Side-chain swaps in a minibinder against a Sphingomonas DUF4440 protein

The starting design is a 92-residue minibinder that lays a helix and a sheet against its target, a DUF4440 domain-containing protein from an unclassified Sphingomonas. All structures and outcomes here are predictions from a model, and none has been checked by experiment.

Target sequence, possibly one domain of the protein: MRGSIIVAAMAASGAASGAPMAAQAQAVPAAAPASAADPLVDPFFDALKRGQVVQALAGLTKAAPLLGKRIADADELPKQIQAALDGYGPVLAWERIETTPLGSLLRRDTWLVQHRDYVTRWRFVYARTASGWTLTSFVFDDQVPSWFD

Starting design: QRRREEEERRRRNAAAVIRLLETSNALSDFFRIMLGDGERLRRARVLSARQLSPDGSDFIALVEYEFRTGRGRTYTHRAYLLVRVDPALLAA

This is the structural model for those sequences.
């Protein structure tokens, strides 16, 4: 019998960077409305905006049957998200900046997320199944210089 | 004691998952999809893993991966990955 290995959802840990210089106090401009509603991502970031990391991750389980309840069992994931909230402040706004297809069966959406004191980048990968688009993985990071390369 | 045996089994399973991830194409396949256009994985290694499910099918792994961007700069990130394996692969 052949076994299988499936790798899914991840959370990226940013290094404690010297870029705290970007943490200077400034007035936060009013966030522009999201350019398009997203039935998965909008509730997720809205829950993060309320500081509800565990609830935000639980909402993803409905769209990610392969990830299942194991997201809730993996303390490392909510801790990494909470660390970003602690370090950069609450989520204020989010915008989709790219949708990248791979054939007709895979899609990766890239979002920028505005925090009070910084910006994070989130990527969500979906597979097209018989029941529609299903989230297979996501990642976020704070490595701004790499985003311009 | 039963609890100590379970902890030892989980530790052995975690070590086996690390070996499976590092001797297969699973990590490179994952990052090929996850990294952006123009980004290329240079290397990945598993720093640690922990069993999440009692049956040994679900793990969380801390992975260090190095990638190169389109302008040729190299960055190293760490990420937690959720990993599902056929438990039979761990019993071998």
């Amino acid at each position: 019998m052949r076994g299988s290995i499936i790798v899914a959802a991840m959370a990226a840990s940013g290094a404690a960077s010297g870029a705290p210089m970007a943490a200077q106090a400034q007035a936060v401009p009013a966030a522009a409305p999201a350019s398009a509603a997203d039935p998965l991502v909008d509730p997720f970031f809205d829950a993060l905006k309320r500081g509800q990391v565990v609830q935000a991750l639980a909402g993803l389980t409905k769209a990610a049957p392969l990830l299942g309840k194991r997201i809730a069992d993996a303390d490392e994931l909510p801790k990494q998200i909470q660390a970003a909230l602690d370090g950069y402040g609450p989520v204020l706004a989010w915008e989709r900046i790219e949708t990248t297809p791979l054939g007709s069966l895979l899609r990766r959406d890239t979002w920028l997320v505005q925090h009070r004191d910084y910006v994070t980048r989130w990527r969500f990968v979906y597979a097209r199944t018989a029941s529609g688009w299903t989230l297979t993985s996501f990642v976020f990071d704070d490595q701004v210089p790499s985003w311009f390369d | 004691q039963r609890r100590r045996e379970e902890e030892e089994r989980r530790r052995r399973n975690a070590a086996a998952v690390i070996r499976l991830l590092e001797t297969s194409n699973a990590l490179s396949d994952f990052f090929r999809i996850m990294l952006g256009d123009g980004e290329r994985l240079r290397r990945a290694r598993v720093l640690s893993a922990r069993q999440l499910s009692p049956d040994g099918s679900d793990f969380i792994a801390l992975v260090e991966y190095e990638f190169r961007t389109g302008r040729g700069r190299t960055y190293t990130h760490r990420a937690y990955l959720l990993v599902r394996v056929d438990p039979a692969l761990l019993a071998a």

The binder's third strand pairs with the target's N-terminal stretch, with backbone hydrogen bonds running from target I6 to S13. The binder's second helix covers part of that stretch and reaches the target's sheet around V125 and V139. One flank of the binder meets target residues R70 to Q80, and the other meets the C-terminal end near S146 and D149. Each trial is made on, and compared with, the best design so far, called the template.

Trial 1. A79V, in the binder's third strand, is predicted to bind better. The alanine touches target M10, while the valine reaches both M10 and A11, and binder M34 picks up a contact with target R123. Valine suits a strand and adds nonpolar surface, so it probably fits more snugly against the paired target segment. The swap joins the template.

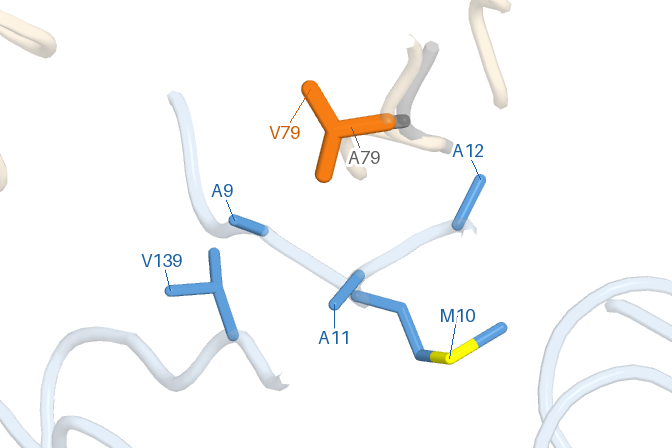
A79V beside target M10 and A11, with the old side chain gray, the new one orange and the target's residues blue. Each close-up shows one of several predicted models, with close polar atoms joined by dashes; the description keeps to bonds found in a majority of the models.

Trial 2. With D86K, in the loop after the third strand, predicted binding is about the same. The aspartate's backbone hydrogen bond to target S4 disappears and the lysine finds no lasting partner, while binder Y80 gains a contact with target L77. Since even a charge reversal is tolerated, this edge position seems to contribute little. The template keeps D86.

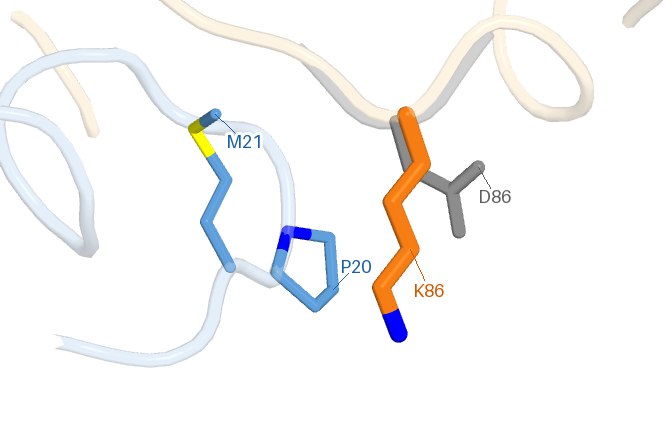
D86K with target P20 and M21, the old binder laid onto the new pose.

Trial 3. M34Y, in the second helix, makes the design far less likely to bind, by the model. The methionine lies against target R123, V125, S137, F138 and V139. Tyrosine keeps the backbone hydrogen bond to R123 and adds a hydrogen bond to S137, but no longer nestles against R123 or F138, and binder H77 loses target D141. A flexible nonpolar chain apparently fits this patch in a way that a rigid ring cannot. M34 stays.

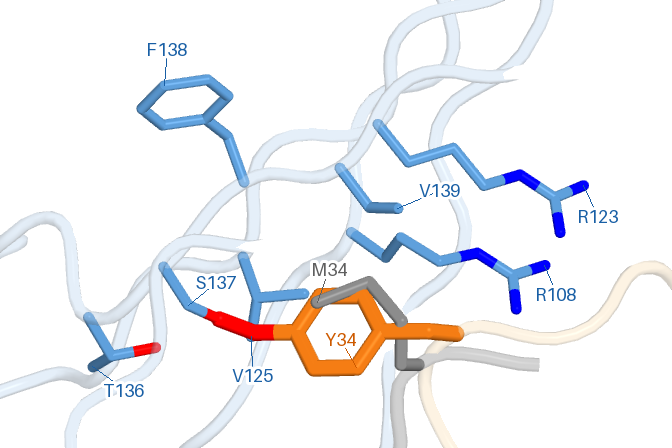
M34Y among target R123, V125, S137, F138 and V139.

Trial 4. L81P, in the third strand, is predicted to bind worse. The leucine rests against target V7 and A9, whereas proline only grazes A8 and A9. Binder M34 also loses side-chain contact with target R123 and S137. Proline offers less nonpolar reach and restricts the backbone, and either could disturb the strand pairing. The swap is dropped.

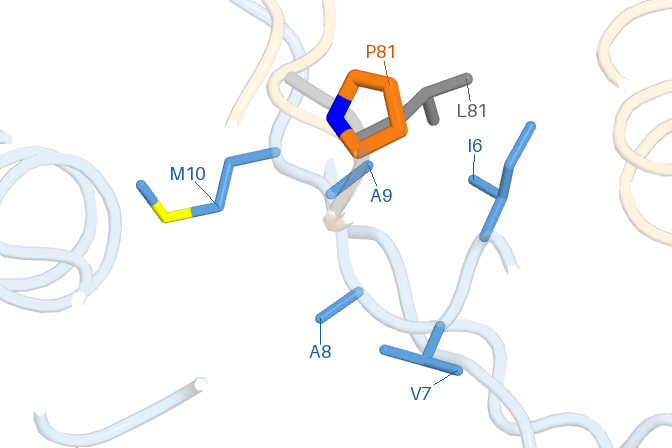
L81P alongside target I6 to M10.

Trial 5. R71K, in the loop before the third strand, and R84E, in that strand, together give a design that is more likely to bind, by the model. Lysine touches target D149 just as arginine does. Position 84 keeps its backbone hydrogen bond to target I6, but the glutamate also leans on I6 and removes a positive charge from beside target R70. Relief of that repulsion is a plausible explanation, although neither swap is tried alone. Both enter the template.

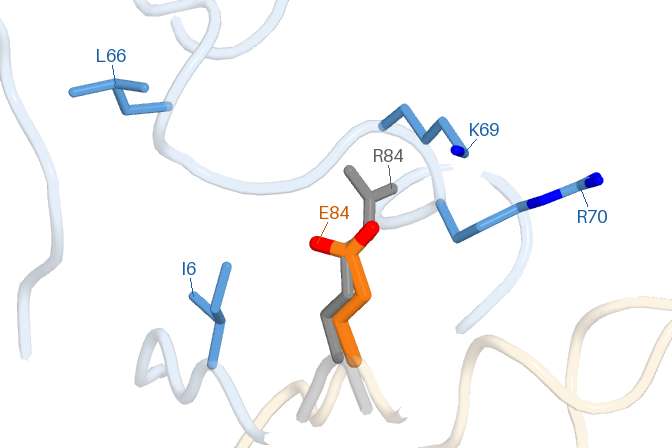
R84E near target I6, K69 and R70.

Trial 6. The pair I60V and T69R, both in the second strand, is predicted to bind far worse. In the template, I60 sits against target A74, E76 and L77, and T69 hydrogen-bonds to target D149. The variant has no reliable placement on the target, so its contacts cannot be read. Valine may leave a gap, or arginine may be too long for the threonine's place despite its complementary charge. Neither is kept.

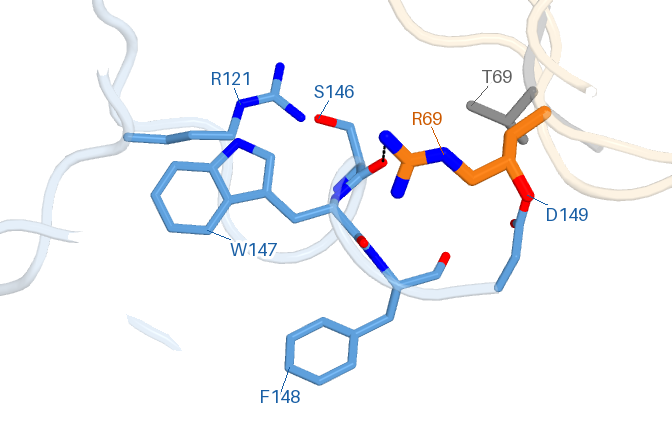
T69R with target S146, W147, F148 and D149.

Trial 7. F67Y, also in the second strand, is predicted to bind better. Phenylalanine only brushes target S146, while tyrosine settles against it and hydrogen-bonds to both S146 and Q143. Binder T76 gains a backbone hydrogen bond to Q143, though binder E84 loses its side-chain contact with target I6. The added hydroxyl probably helps because it finds polar partners while the ring is retained. Y67 is carried forward.

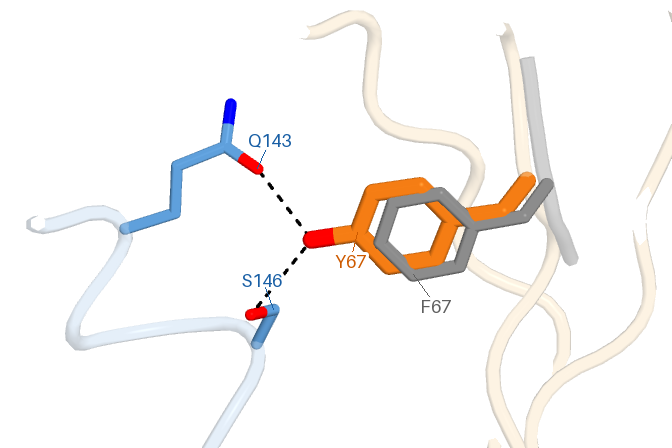
F67Y next to target Q143 and S146.

Trial 8. After L52V, in the loop between the first two strands, the design is far less likely to bind, by the model. The leucine touches target A74, and with valine the model cannot settle on a position for the binder. The shorter, beta-branched side chain may fall short of the target or reshape the loop, but one small contact does not explain so large an effect. L52 remains.

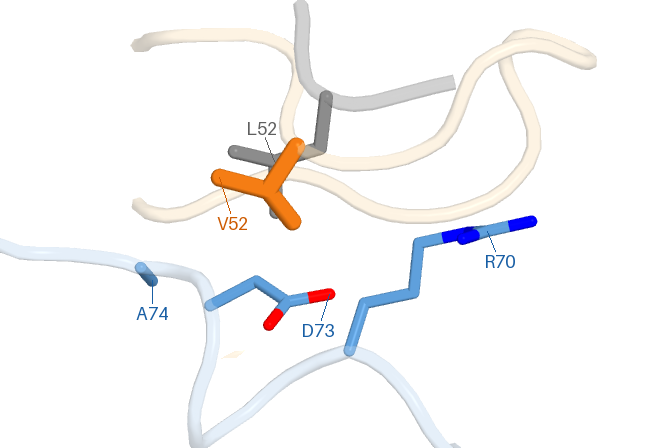
L52V by target R70, D73 and A74.

Trial 9. Combining R50W in the first strand with R78A in the third is predicted to bind far worse. R50 forms salt bridges with target D75 and E76, while R78 makes only glancing contact with target M10. No dependable complex emerges for the variant. Tryptophan cannot supply the charge that this acidic patch favors, which is a reasonable suspect, but the loss of R78 may count too. The template is unchanged.

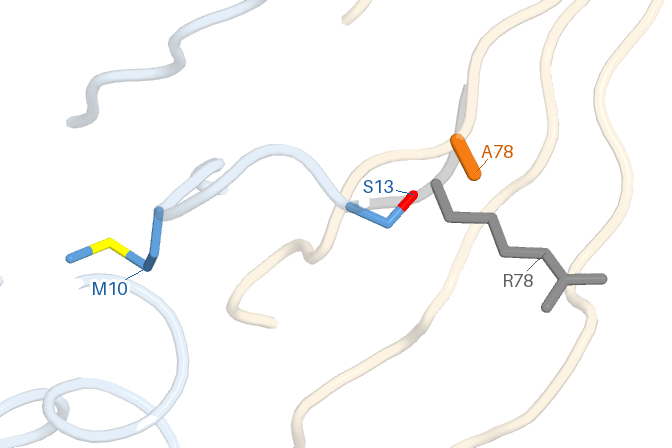
R78A with target M10 and S13.

Trial 10. D37N, in the loop after the second helix, together with R78L in the third strand, is predicted to bind worse. The neutral asparagine gives up the aspartate's salt bridge to target R108 and merely skims R108 and T100. Leucine at 78 is as marginal as the arginine, grazing target R2 and S4 instead of M10, and binder F30 gains target A8. The lost charge pair could matter, but the two effects cannot be separated. Both swaps are discarded.

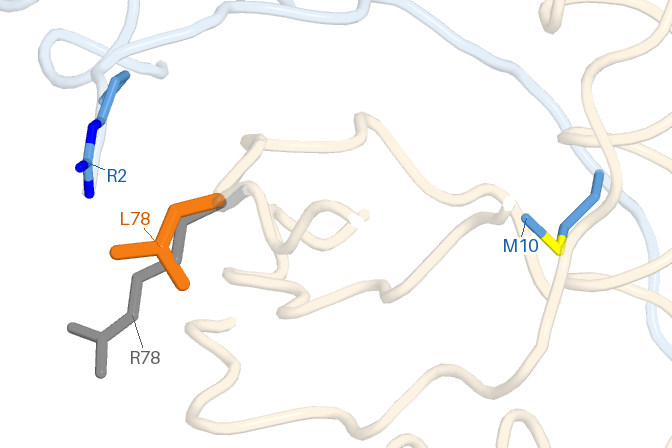
R78L with target R2 and M10.

Trial 11. D37N, now paired with L81Q in the third strand, leaves the design less likely to bind, by the model. The salt bridge to target R108 is again lost. Position 81 trades the leucine's contact with target I6, its partner in this template, for a glutamine contact with M10. A polar amide is probably a poor match for this greasy stretch, which would agree with the proline result, but D37N may share the blame. Neither is adopted.

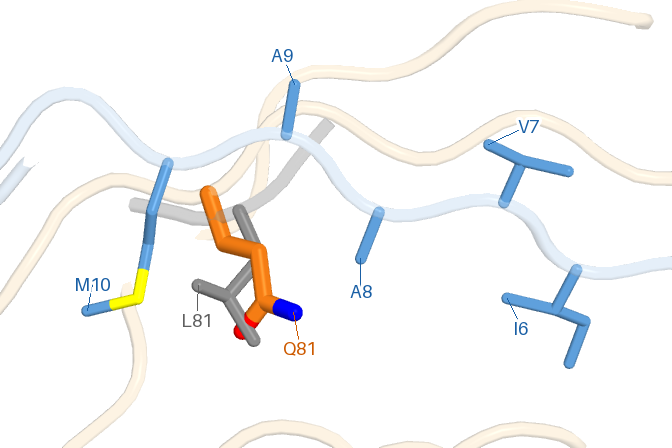
L81Q alongside target I6 to M10.

Trial 12. Y80P, in the third strand, is predicted to bind far worse. The tyrosine lies against target E76 and Q80. Proline keeps Q80 and touches M10 and A12, but loses E76, and binder I60 and L82 both come away from target L77. Binder F30 gains target A9. Removing the ring and constraining the strand seems to loosen a whole cluster on the target's helix, so Y80 stays.

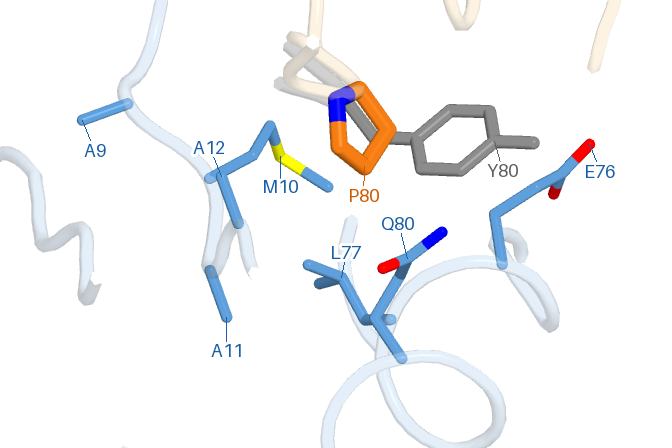
Y80P between target M10 and A12 and the helical residues E76, L77 and Q80.

Trial 13. Y75F, in the third strand, leaves the design about as likely to bind, by the model. The ring still covers target P145 and S146, but the hydrogen bond to target D149 goes with the hydroxyl. Elsewhere, binder R73 and H77 gain hydrogen bonds to the target backbone at P145 and F140, and binder L89 touches target G3. The hydroxyl looks dispensable, or these gains offset its loss. The template retains Y75.

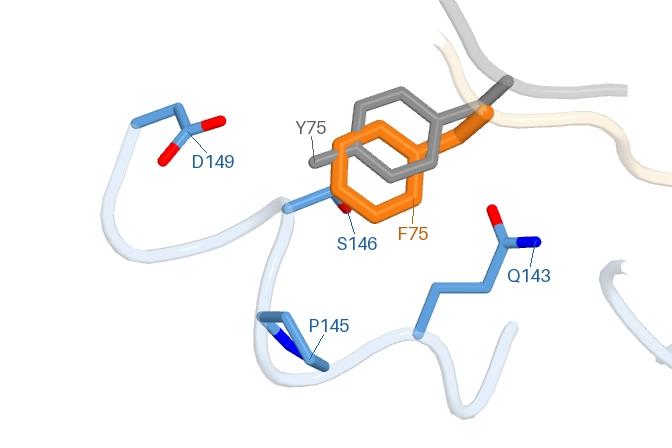
Y75F near target P145, S146 and D149.

Trial 14. R4G in the first helix, G38S in the loop after the second helix and H77N in the third strand are together predicted to bind better. Positions 4 and 38 have no steady hold on the target before or after. Asparagine at 77 keeps the histidine's contact with target Q143 but not with D141. Binder T69 gains target S146, and the backbone hydrogen bond from binder M34 moves from target R123 to R108. The salt bridges from binder D37 to target R108 and from binder R50 to target D75 disappear, so neither appears essential. These contacts do not explain the gain or single out one swap. All three are carried forward.

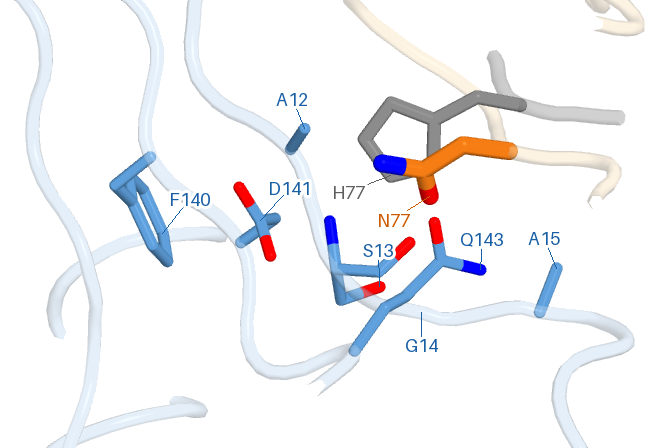
H77N near target F140, D141 and Q143.

Trial 15. With M34D in the second helix and L82W in the third strand, the design is predicted to bind far worse. Aspartate keeps the backbone hydrogen bond to target R108 but abandons V125, S137, F138 and V139. Tryptophan preserves the strand pairing with target A8, yet touches G68 in place of I71 and L77. Binder I33 loses target V125, and the salt bridges from binder E39 to target R121 and binder D58 to target R70 break. Both swaps give up nonpolar contacts, so either could be responsible, and both are dropped.

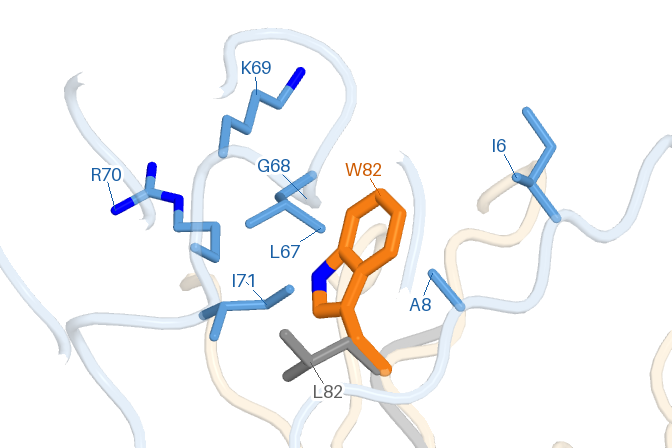
L82W with target A8, G68 and I71.

Trial 16. M34E in the second helix plus V83D in the third strand is less likely to bind, by the model. Glutamate hydrogen-bonds to target S137 and still reaches V139, but loses V125 and F138, while binder I33 again loses V125. Valine at 83 only skirts target I5 to V7, whereas aspartate contacts G3 and I5 and hydrogen-bonds to the S4 backbone. Although the swaps are not separated, every replacement for M34 covers less of its patch, which suggests that coverage matters more than a hydrogen bond to S137. The template stands.

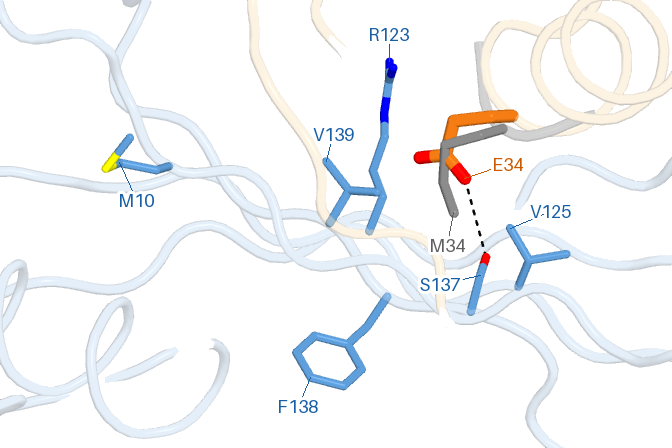
M34E among target V125, S137, F138 and V139.

Trial 17. R50S, in the first strand, is predicted to bind worse. The arginine forms a salt bridge with target E76, and the short, neutral serine makes no lasting target contact. This swap is made alone, and it supports the inference that a long, positive side chain is useful here, as the trial with R50W also suggests. R50 is retained.

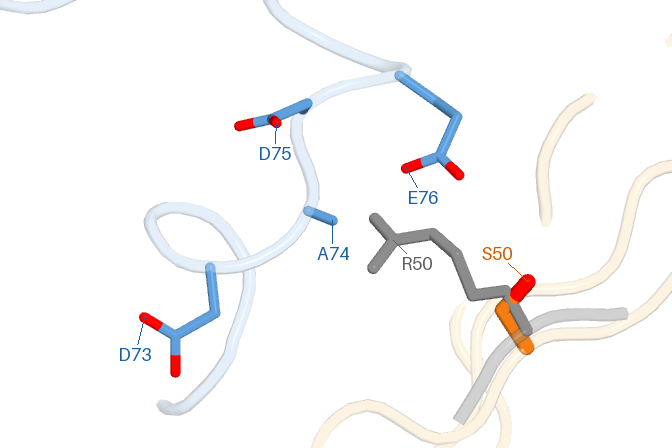
R50S facing target D73 to E76.

The best design overall is the one from trial 14, carrying R4G, G38S, F67Y, R71K, H77N, A79V and R84E. It is predicted to bind far better than the starting design, and the model is confident about its interface.

Final design: QRRGEEEERRRRNAAAVIRLLETSNALSDFFRIMLGDSERLRRARVLSARQLSPDGSDFIALVEYEYRTGKGRTYTNRVYLLVEVDPALLAA

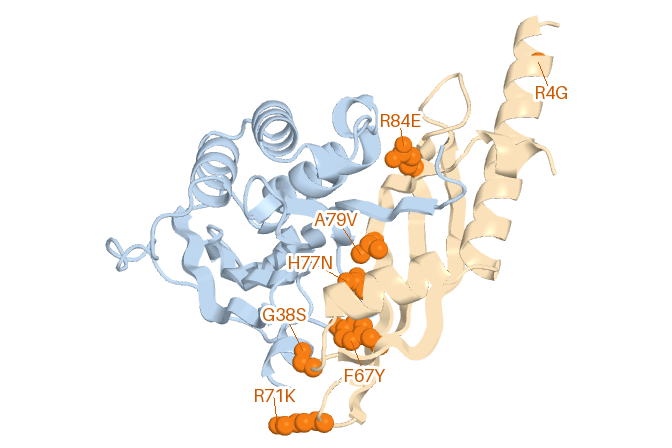
The final complex, with the target pale blue, the binder pale orange and the side chains that differ from the start as orange spheres.

For this target, the predictions favor a binder strand that pairs with the N-terminal stretch and presents nonpolar side chains to V7 and M10, as binder L81 and V79 do. They favor flexible, nonpolar methionine at binder position 34 for the patch around target V125 and V139. Against the target's I71 to Q80 region, the preferred design keeps binder L52 and Y80, along with I60 and L82, although those last two are only changed in pairs.

Around these nonpolar contacts, the model favors matched polar groups: a long positive side chain at binder 50 for target E76, and a tyrosine at 67 for target Q143 and S146. Glutamate in place of arginine at 84, near target R70, is also part of a favored pair of swaps. Binder position 86 and the hydroxyl of Y75 appear more forgiving. The predictions argue against proline in the pairing strand, a ring or an acid at 34, valine at 52 and loss of the charge at 50.